Target, an ESAT-6-like protein: MSAFSVTASQLRKKAEDLTNLNSRLKNEIGTLEGYENQLASMWEGQAQAAFRNAFNNDKGQMNAFATAIDQYVTALLNIAAKYEQAEQKNQEIASSRTYK

Starting nanobody (VHH), numbered sequentially along the chain: QVQLVESGGGLVQAGDSLRLSCAASGRTIKYYPVAWFRQAPGKEREFVAAILMLLGSTYYADSVRGRFTISKDNAKNTVNLRMNSLKSEDTAIYYCAAVLNADIDELPNPDAYDYWGQGTQVTVSS

Structure prediction before any mutation:
């Protein structure tokens, strides 16, 4: 990692990009739920229940994926903060050695 | 290098609503957790609400859930707390706090935050 020219700013930009993509994913999950509601209203009884149960399982998996992406964004932001803190500490050490 | 300034406090009656604002300067808070804490006389600082500024995820203490709403405005570099259905027990100094690096589990812990405002007084009369 230290061989790469990676900055806190670059990591934060990637976190923004992932956040935006994940927001689109969450919106599409909501759109699919809307279509599921429309389709399910076209049935009654056991067929409706079976359709809704299958969709609810798939929605749960899609939501879990979106949650995992949010966790990855948080991890990127924490890594970016650690890079920034290390850069500030190195500059402080270099400055203090000029007189000591 | 983050300076936080709270505003919007005041004297209100029970049942009223009030909106607090926290303005940040020195750097953008877009990427960091920001929280509201409050401190009533003779008590410890109490977690009220937090927001992850980038993701928009929000967290609330049980005592305020359903009544208070934390929100963000990244363009203005601000965080807001809308307080509805205020009670006398909500009387406190409200503090805005931020930190550059924190885990989600530490959001309610005041010791996790590096930057604090000076506070704004909210007084709820009966």
């Amino acid at each position: 990692m230290s061989a790469f020219s990676v900055t806190a700013s670059q990591l934060r930009k990637k976190a923004e990009d992932l956040t935006n993509l994940n927001s689109r994913l969450k919106n599409e999950i909501g759109t699919l739920e809307g279509y599921e509601n429309q389709l399910a209203s076209m049935w009654e009884g056991q067929a409706q229940a079976a359709f809704r149960n299958a969709f609810n399982n798939d929605k749960g998996q899609m939501n879990a994926f979106a949650t995992a992406i949010d966790q990855y964004v948080t991890a990127l932001l924490n890594i970016a903060a650690k890079y920034e803190q290390a850069e500030q500490k190195n500059q402080e050490i270099a400055s203090s050695r000029t007189y000591k | 290098q983050v300076q936080l300034v709270e505003s919007g406090g005041g004297l209100v009656q029970a049942g009223d609503s009030l909106r607090l604002s926290c303005a940040a300067s020195g750097r953008t808070i877009k990427y960091y957790p920001v929280a509201w804490f409050r401190q009533a006389p003779g008590k410890e600082r109490e977690f009220v609400a937090a927001i992850l500024m980038l993701l928009g995820s929000t967290y609330y203490a049980d005592s305020v859930r359903g009544r208070f709403t934390i929100s963000k405005d990244n363009a203005k570099n601000t965080v807001n707390l809308r307080m509805n259905s205020l009670k006398s027990e909500d009387t406190a100094i409200y503090y805005c706090a931020a930190v550059l690096n924190a885990d989600i589990d530490e959001l309610p812990n005041p010791d996790a935050y590096d930057y604090w405002g000076q506070g704004t007084q909210v007084t709820v009369s009966s």

All structures and binding effects described here were computed, not measured.

## Candidate 1: L54R and A102I

The binder's Leu54, in CDR2, rested against the target's Ala15, Glu16, Thr19 and Leu77, while Ala102 in CDR3 only grazed target Asn78. The prediction was that if L54R and A102I were introduced, binding would weaken sharply.

The variant could not be placed reliably on the target. Arginine may have been too long and too charged for a largely nonpolar patch, even with target Glu16 nearby, but the two substitutions were not separated. The starting sequence remained the working design.

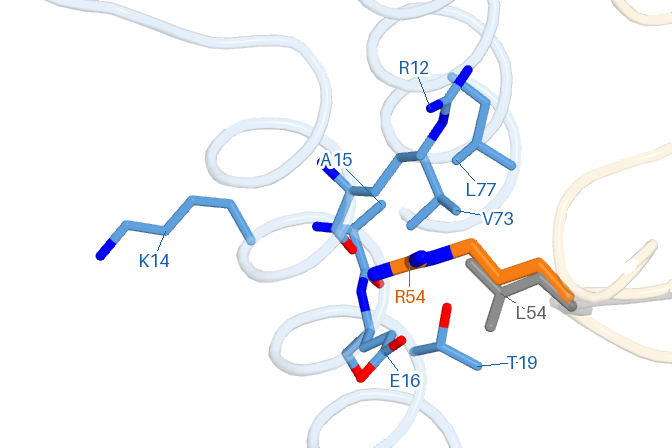
L54R laid onto the earlier design's pose, with the old side chain gray, the new one orange and target residues, including Ala15, Glu16, Thr19 and Leu77, blue. Dashes in these pictures mark polar contacts in a single prediction; only those that persist from model to model count as bonds in the text.

## Candidate 2: L52I and L54F

Both substitutions fell in CDR2, where Leu52 brushed target Thr74 and Leu54 occupied the patch around target Ala15 and Leu77. Together, L52I and L54F greatly weakened predicted binding.

No dependable bound structure emerged. Isoleucine moves the side-chain branch next to the backbone, and phenylalanine adds a broad, flat ring. Since both are hydrophobic, shape was the likelier problem. Neither was kept.

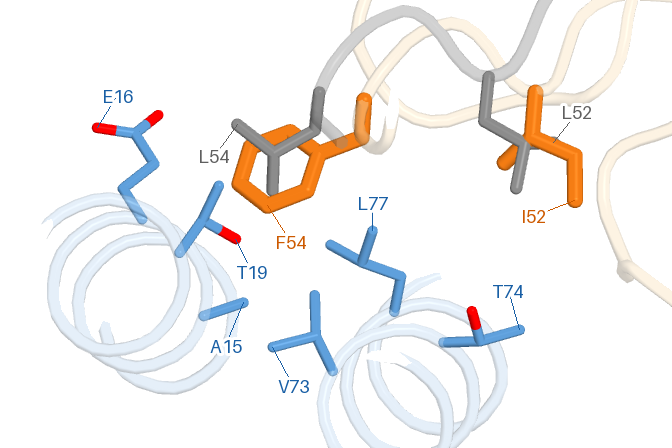
L52I and L54F beside target Ala15, Glu16, Thr19, Val73, Thr74 and Leu77.

## Candidate 3: L55A

L55A shortened a CDR2 leucine that lay against target Thr19, Asp70 and Val73. The computed verdict: a worse binder.

The bound position became uncertain. Alanine's lone methyl group probably could not cover the surface that leucine had buried, so Leu55 stayed in the binder.

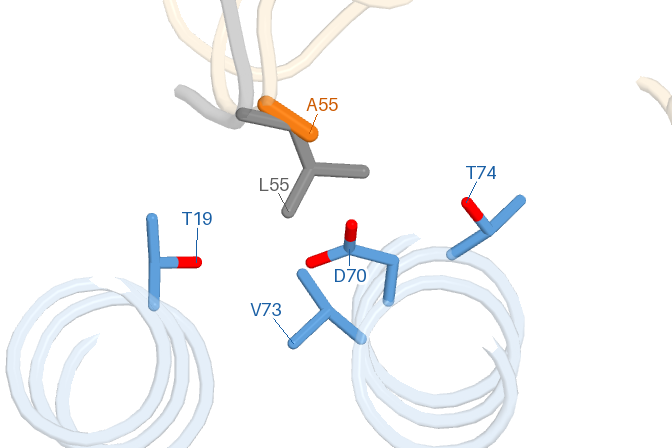
L55A with target Thr19, Asp70, Val73 and Thr74.

## Candidate 4: Y32I

Tyr32, in CDR1, leaned on target Arg12. Y32I was worth a look because it severely impaired modelled binding.

There was no trustworthy complex to inspect. An aromatic ring can lie along an arginine and interact favorably with its positive charge, which a branched aliphatic side chain cannot imitate. That may have been the loss here, and the tyrosine was retained.

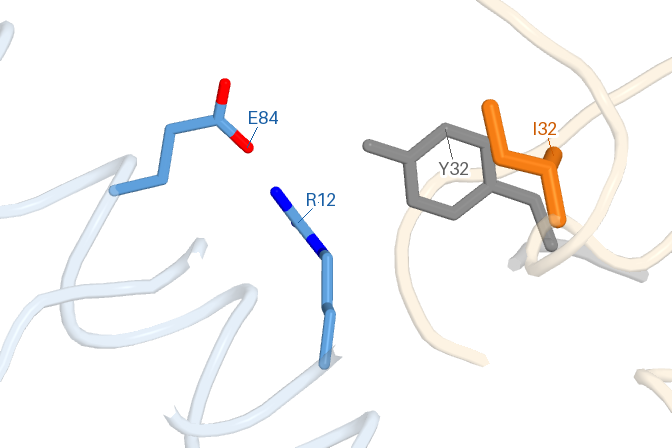
Y32I laid onto the earlier design's pose, near target Arg12 and Glu84.

## Candidate 5: L54A

L54A trimmed the binder leucine that met target Ala15, Glu16, Thr19 and Leu77. When it was modelled, the complex was strongly destabilized.

The variant had no well-defined placement, but as a single substitution it showed that the prediction depended heavily on binder Leu54. Leucine bridged two helical stretches of the target, and alanine presumably left that space unfilled. The working design was unchanged.

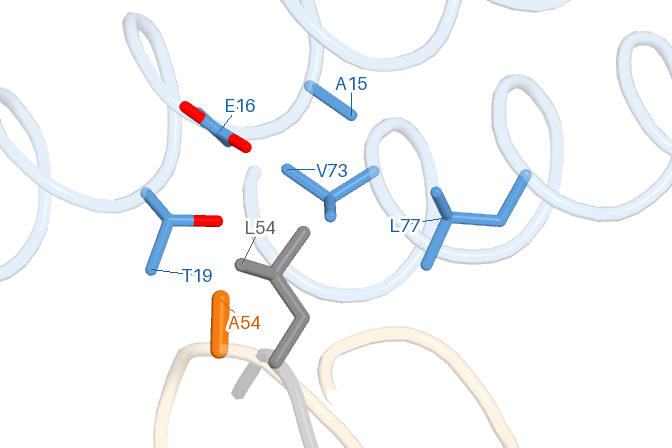
L54A overlaid on the earlier design's pose, among target Ala15, Glu16, Thr19, Val73 and Leu77.

## Candidate 6: Y31W

Tyr31, in CDR1, sat against target Arg12, Glu16 and Leu77 and hydrogen-bonded to that glutamate. With Y31W, the binder was predicted to hold the target more tightly.

Tryptophan kept the same neighbors but gave up the hydrogen bond. Elsewhere, binder Tyr32 gained a hydrogen bond to target Glu84, binder Asn101 settled against target Asn78, and binder Arg27 no longer sat close to the like charge of target Arg12. The larger ring may have covered the surface better, or the benefit may have come from these surrounding adjustments. Y31W entered the working design.

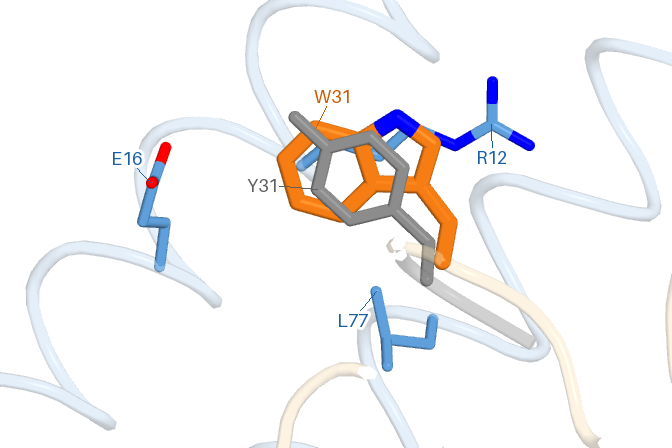
Y31W with target Arg12, Glu16 and Leu77.

## Candidate 7: L54F

L54F now came alone, replacing the binder leucine that still touched target Ala15, Glu16, Thr19 and Leu77. If this substitution was made, the calculation indicated, binding would fall steeply.

Phenylalanine reached all of those residues and target Val73 as well, so the contacts alone did not explain the loss. Given the alanine result, a reasonable inference was that the site needed leucine's particular size and shape. Touching more of a target need not mean fitting it better, and L54F was dropped.

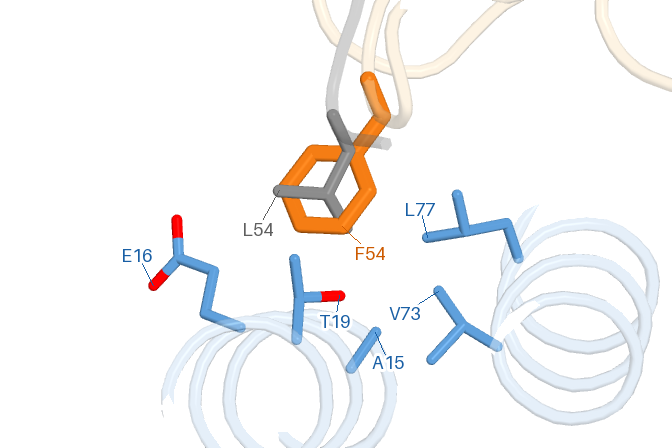
L54F among target Ala15, Glu16, Thr19, Val73 and Leu77.

## Candidate 8: K30R and L55H

Lys30, in CDR1, lay against target Glu16 and formed a salt bridge with it, while binder Leu55 contacted target Asp70 and Val73. K30R and L55H in the binder weakened computed binding by a wide margin.

No new contacts could be assigned with confidence. Arginine preserved the charge, whereas histidine put a polar ring in place of an aliphatic group. That made L55H the more natural suspect, though an unproven one, and both were discarded.

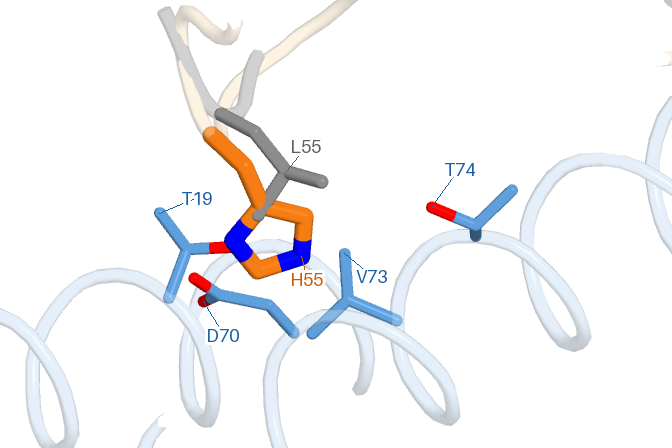
L55H laid onto the earlier design's pose, beside target Thr19, Asp70, Val73 and Thr74.

## Candidate 9: Y32L and L55W

In the working design, Tyr32 hydrogen-bonded to target Glu84, and Leu55 rested on target Asp70 and Val73. Y32L with L55W: a far worse binder, by prediction.

The modelling settled on no convincing arrangement. Leucine could not supply tyrosine's hydrogen bond, and tryptophan may have been too bulky for its site. Either could have accounted for the loss, and neither was carried forward.

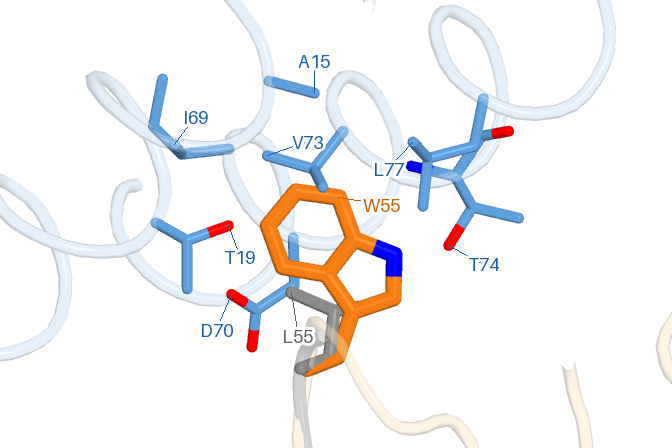
L55W overlaid on the earlier design's pose, with target residues including Thr19, Asp70, Val73 and Thr74.

## Candidate 10: Y32L and L54P

Y32L removed the binder hydroxyl that bonded to target Glu84, and L54P replaced the leucine facing target Ala15, Glu16, Thr19 and Leu77. The pair merited a look because it drastically impaired predicted binding.

How this variant would sit was unclear. Proline has less reach than leucine and restricts the backbone, so it may have distorted CDR2, adding to any cost of losing the CDR1 tyrosine. The pair was set aside.

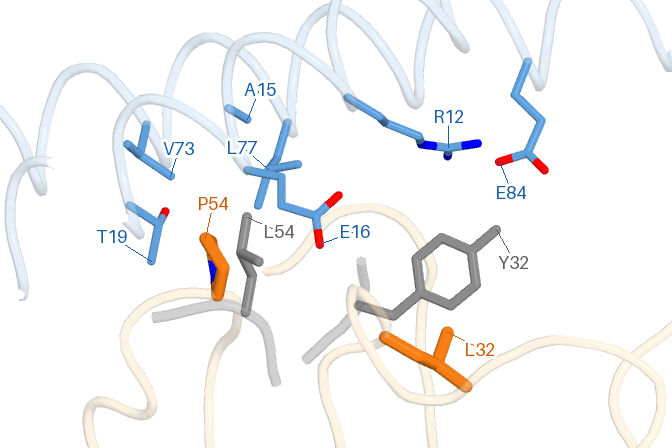
Y32L and L54P laid onto the earlier design's pose, with target residues including Arg12, Ala15, Thr19, Leu77 and Glu84.

## Candidate 11: L52T

Binder Leu52 made only glancing contact with target Thr74. When L52T was modelled, the complex was destabilized.

Threonine made no consistent contact with the target. So faint a lost contact hardly explained the result, and the leucine may also have helped to support the binder's own loops. It stayed in the working design.

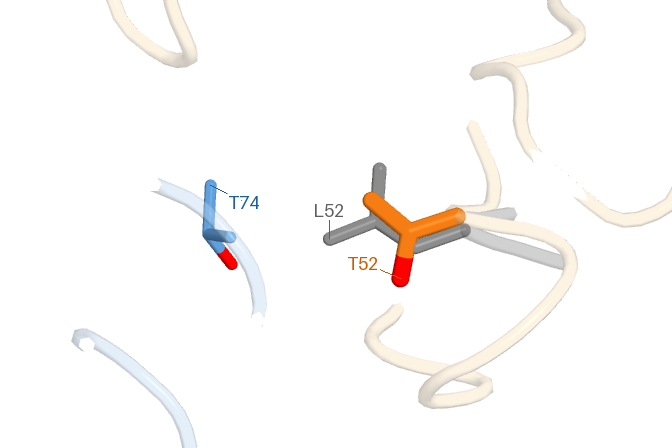
L52T near target Thr74.

## Candidate 12: L100I and A102V

In CDR3, Leu100 skimmed target Ala81, Glu84, Gln85 and Gln88, and Ala102 just reached target Asn78. With L100I and A102V, the binder was expected to bind more strongly.

Ile100 sat firmly against target Ala81 and Gln85. Val102 met target Thr74 and Leu77 and made a backbone hydrogen bond to target Asn78, while binder Asn101 eased away from that residue. The two beta-branched, nonpolar side chains seemed to turn a loose approach into a close fit along the helix. Their separate contributions were unknown, and both joined Y31W in the working design.

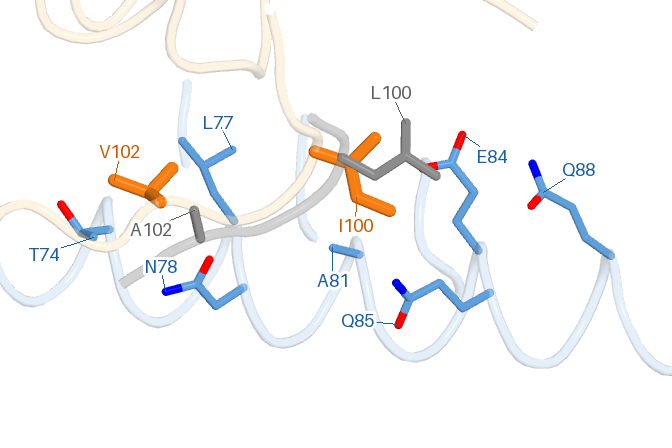
L100I and A102V with target residues including Thr74, Leu77, Asn78, Ala81 and Gln85.

## Candidate 13: R27G and V102T

Arg27, in CDR1, formed a salt bridge with target Glu84. Binder Val102 touched target Thr74 and Leu77 and had its backbone hydrogen bond to target Asn78. If R27G and V102T were introduced, binding was predicted to weaken.

Glycine had no lasting target contact, and threonine only brushed target Asn78, against which binder Asn101 settled again. Threonine resembles valine in shape but swaps a methyl for a hydroxyl, which probably suited the nonpolar contact less well. The lost salt bridge could equally have mattered, and neither substitution was kept.

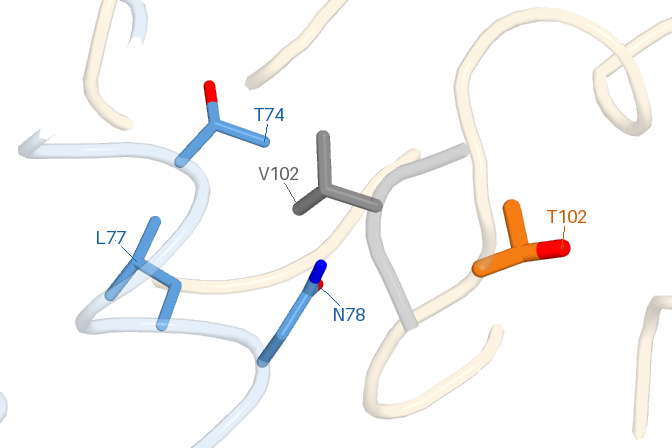
V102T beside target Thr74, Leu77 and Asn78.

## Candidate 14: N101I

Asn101, in CDR3, lightly touched target Asn78, Ala81 and Gln85. N101I in the binder left predicted binding about as it was.

Isoleucine merely grazed target Asn78 and Ala81, apparently burying too little surface for its hydrophobicity to pay off. The working design kept asparagine.

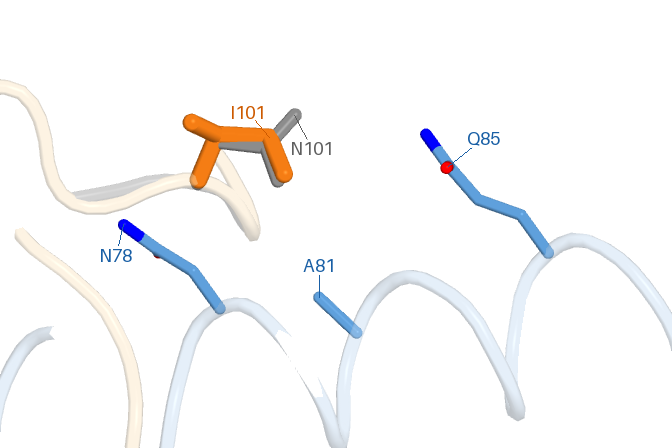
N101I with target Asn78, Ala81 and Gln85.

## Candidate 15: R27A and L54V

Binder Arg27 paired with target Glu84, and binder Leu54 lay among target Ala15, Glu16, Thr19 and Leu77. The prediction for R27A with L54V: a much worse binder.

No reliable binding geometry was found. Alanine could not form the salt bridge, and valine, shorter than leucine and branched closer to the backbone, may have fallen short of the target surface. The loss could not be divided between them, and both were rejected.

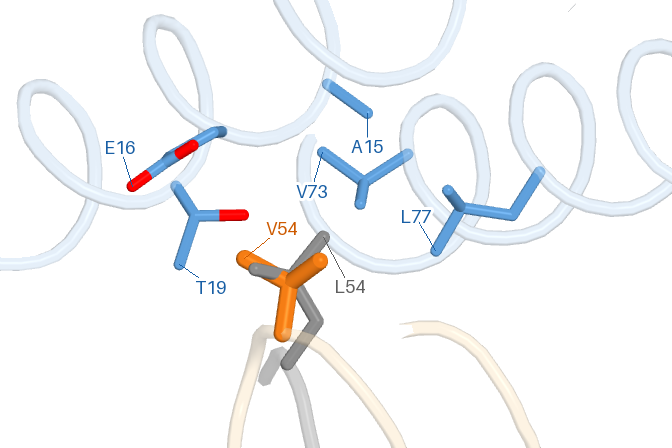
L54V among target Ala15, Glu16, Thr19, Val73 and Leu77.

## Candidate 16: I29L and N101I

Ile29, in CDR1, had no persistent contact with the target, and binder Asn101 skimmed target Asn78, Ala81 and Gln85. I29L with N101I was worth a look because it improved computed binding.

Leu29 also stayed off the target, and Ile101 only brushed target Asn78 and Ala81. However, binder Tyr32 gained a hydrogen bond to target Arg12, while binder Trp31 lost its close contact with target Glu16. Because N101I alone had been neutral, the gain pointed to I29L, by itself or in combination. Direct contacts did not explain it, though a subtle repositioning of CDR1 was plausible. Both substitutions were carried forward.

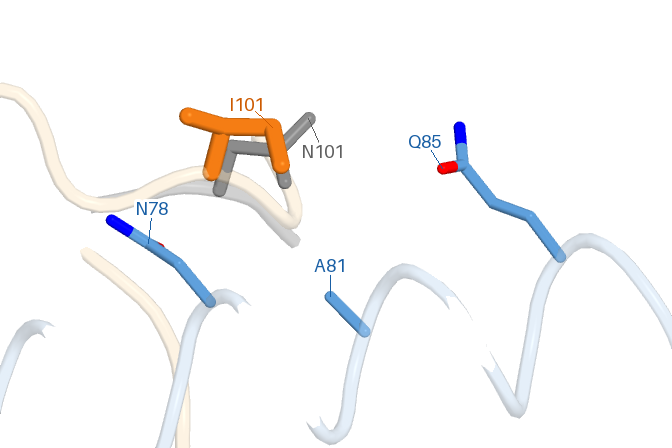
N101I near target Asn78, Ala81 and Gln85.

## Candidate 17: W31I and L54Y

Binder Trp31 now rested on target Arg12 and Leu77, and binder Leu54 still met target Ala15, Glu16, Thr19 and Leu77. When W31I and L54Y were modelled, the complex was heavily destabilized.

The resulting placement was too uncertain to interpret. Isoleucine removed a broad aromatic face, while tyrosine brought a ring to a site where phenylalanine had already fared badly. Both may have contributed, and the working design stood.

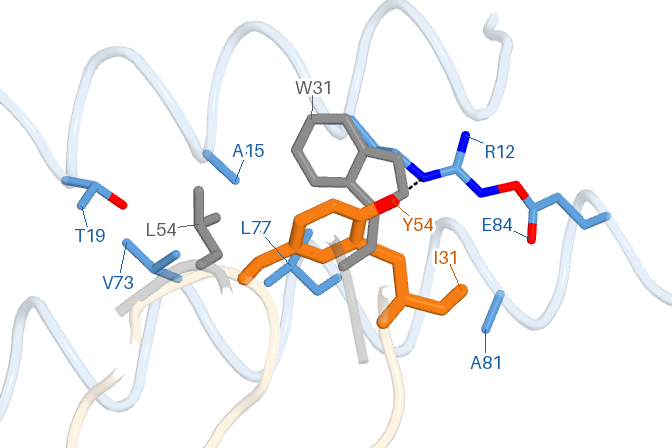
W31I and L54Y with target residues including Arg12, Ala15, Thr19, Val73 and Leu77.

## Candidate 18: W31Y and I101N

These substitutions restored starting residues in place of binder Trp31, which lay on target Arg12 and Leu77, and binder Ile101, which grazed target Asn78 and Ala81. With W31Y and I101N, the binder was expected to hold the target less tightly.

Tyr31 kept tryptophan's partners and regained its contact and hydrogen bond with target Glu16, which binder Lys30 also pressed against. Asn101 lightly touched target Asn78, Ala81 and Gln85. The recovered hydrogen bond may have been worth less than the larger ring, consistent with candidate 6, although I101N could have contributed. Neither reversion was adopted.

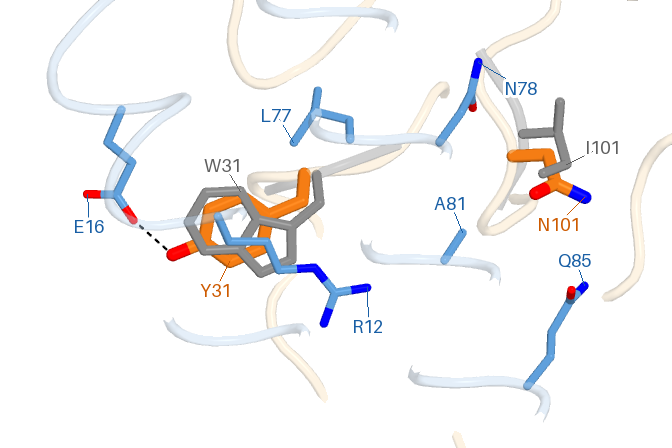
W31Y and I101N with target Arg12, Glu16, Leu77, Asn78, Ala81 and Gln85.

## Candidate 19: W31Y and I101Q

Tyrosine again replaced the binder tryptophan on target Arg12 and Leu77, while glutamine replaced the isoleucine near target Asn78 and Ala81. If W31Y and I101Q went in together, the modelling indicated, binding would weaken.

Tyr31 contacted target Arg12 and Leu77 and hydrogen-bonded to target Glu16, and binder Lys30 again lay against that glutamate. Gln101 only just reached target Asn78 and Gln85. Losing tryptophan was the likely cause shared with candidate 18, but both candidates also made binder position 101 polar. The working design was left unchanged.

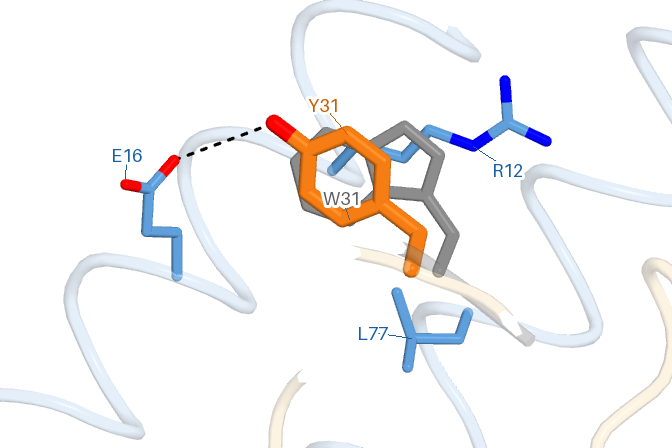
W31Y beside target Arg12, Glu16 and Leu77.

## The resulting design and what the predictions favored

The best design overall was candidate 16, carrying I29L, Y31W, L100I, N101I and A102V. It was predicted to bind far better than the starting nanobody, with moderate confidence in the modelled interface.

Final sequence: QVQLVESGGGLVQAGDSLRLSCAASGRTLKWYPVAWFRQAPGKEREFVAAILMLLGSTYYADSVRGRFTISKDNAKNTVNLRMNSLKSEDTAIYYCAAVIIVDIDELPNPDAYDYWGQGTQVTVSS

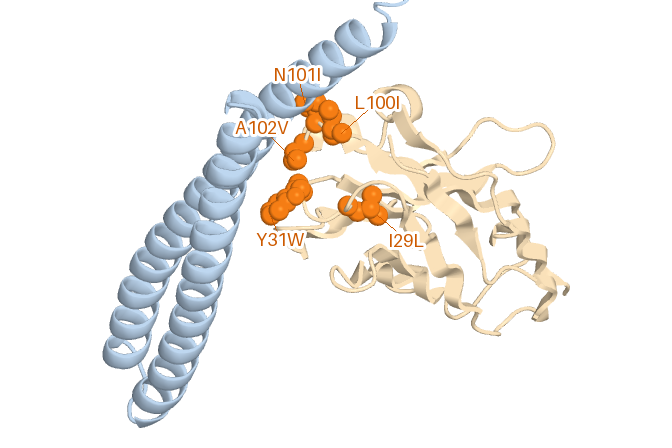
The whole final complex, with the target pale blue, the binder pale orange and the side chains that differ from the start as orange spheres.

The predictions favored a binder that covered the helical surface around target Leu77 with well-fitted nonpolar side chains. In CDR2, that meant Leu54 against target Ala15, Glu16, Thr19 and Leu77, and Leu55 against target Thr19, Asp70 and Val73. In CDR3, it meant the beta-branched pair of Ile100, on target Ala81 and Gln85, and Val102, on target Thr74 and Leu77 with a backbone hydrogen bond to Asn78. Binder position 101 accepted either asparagine or isoleucine.

In CDR1, they favored aromatic rings and positive charges: Trp31 across target Arg12 and Leu77, and Tyr32 hydrogen-bonding to target Arg12 and Glu84. Binder Arg27 and Lys30 formed salt bridges with target Glu84 and Glu16, respectively, although neither was tested alone. Leucine was also preferred at binder position 52 and, alongside Ile101, at 29, despite little or no target contact.

The clearest thing to avoid was replacing binder Leu54, since every candidate that did so, with a smaller or a larger residue, suffered a large predicted loss. The predictions also argued against an aliphatic residue in place of binder Tyr32, a shortened Leu55, a small polar residue in place of Leu52, and trading Trp31 for tyrosine to recover a hydrogen bond.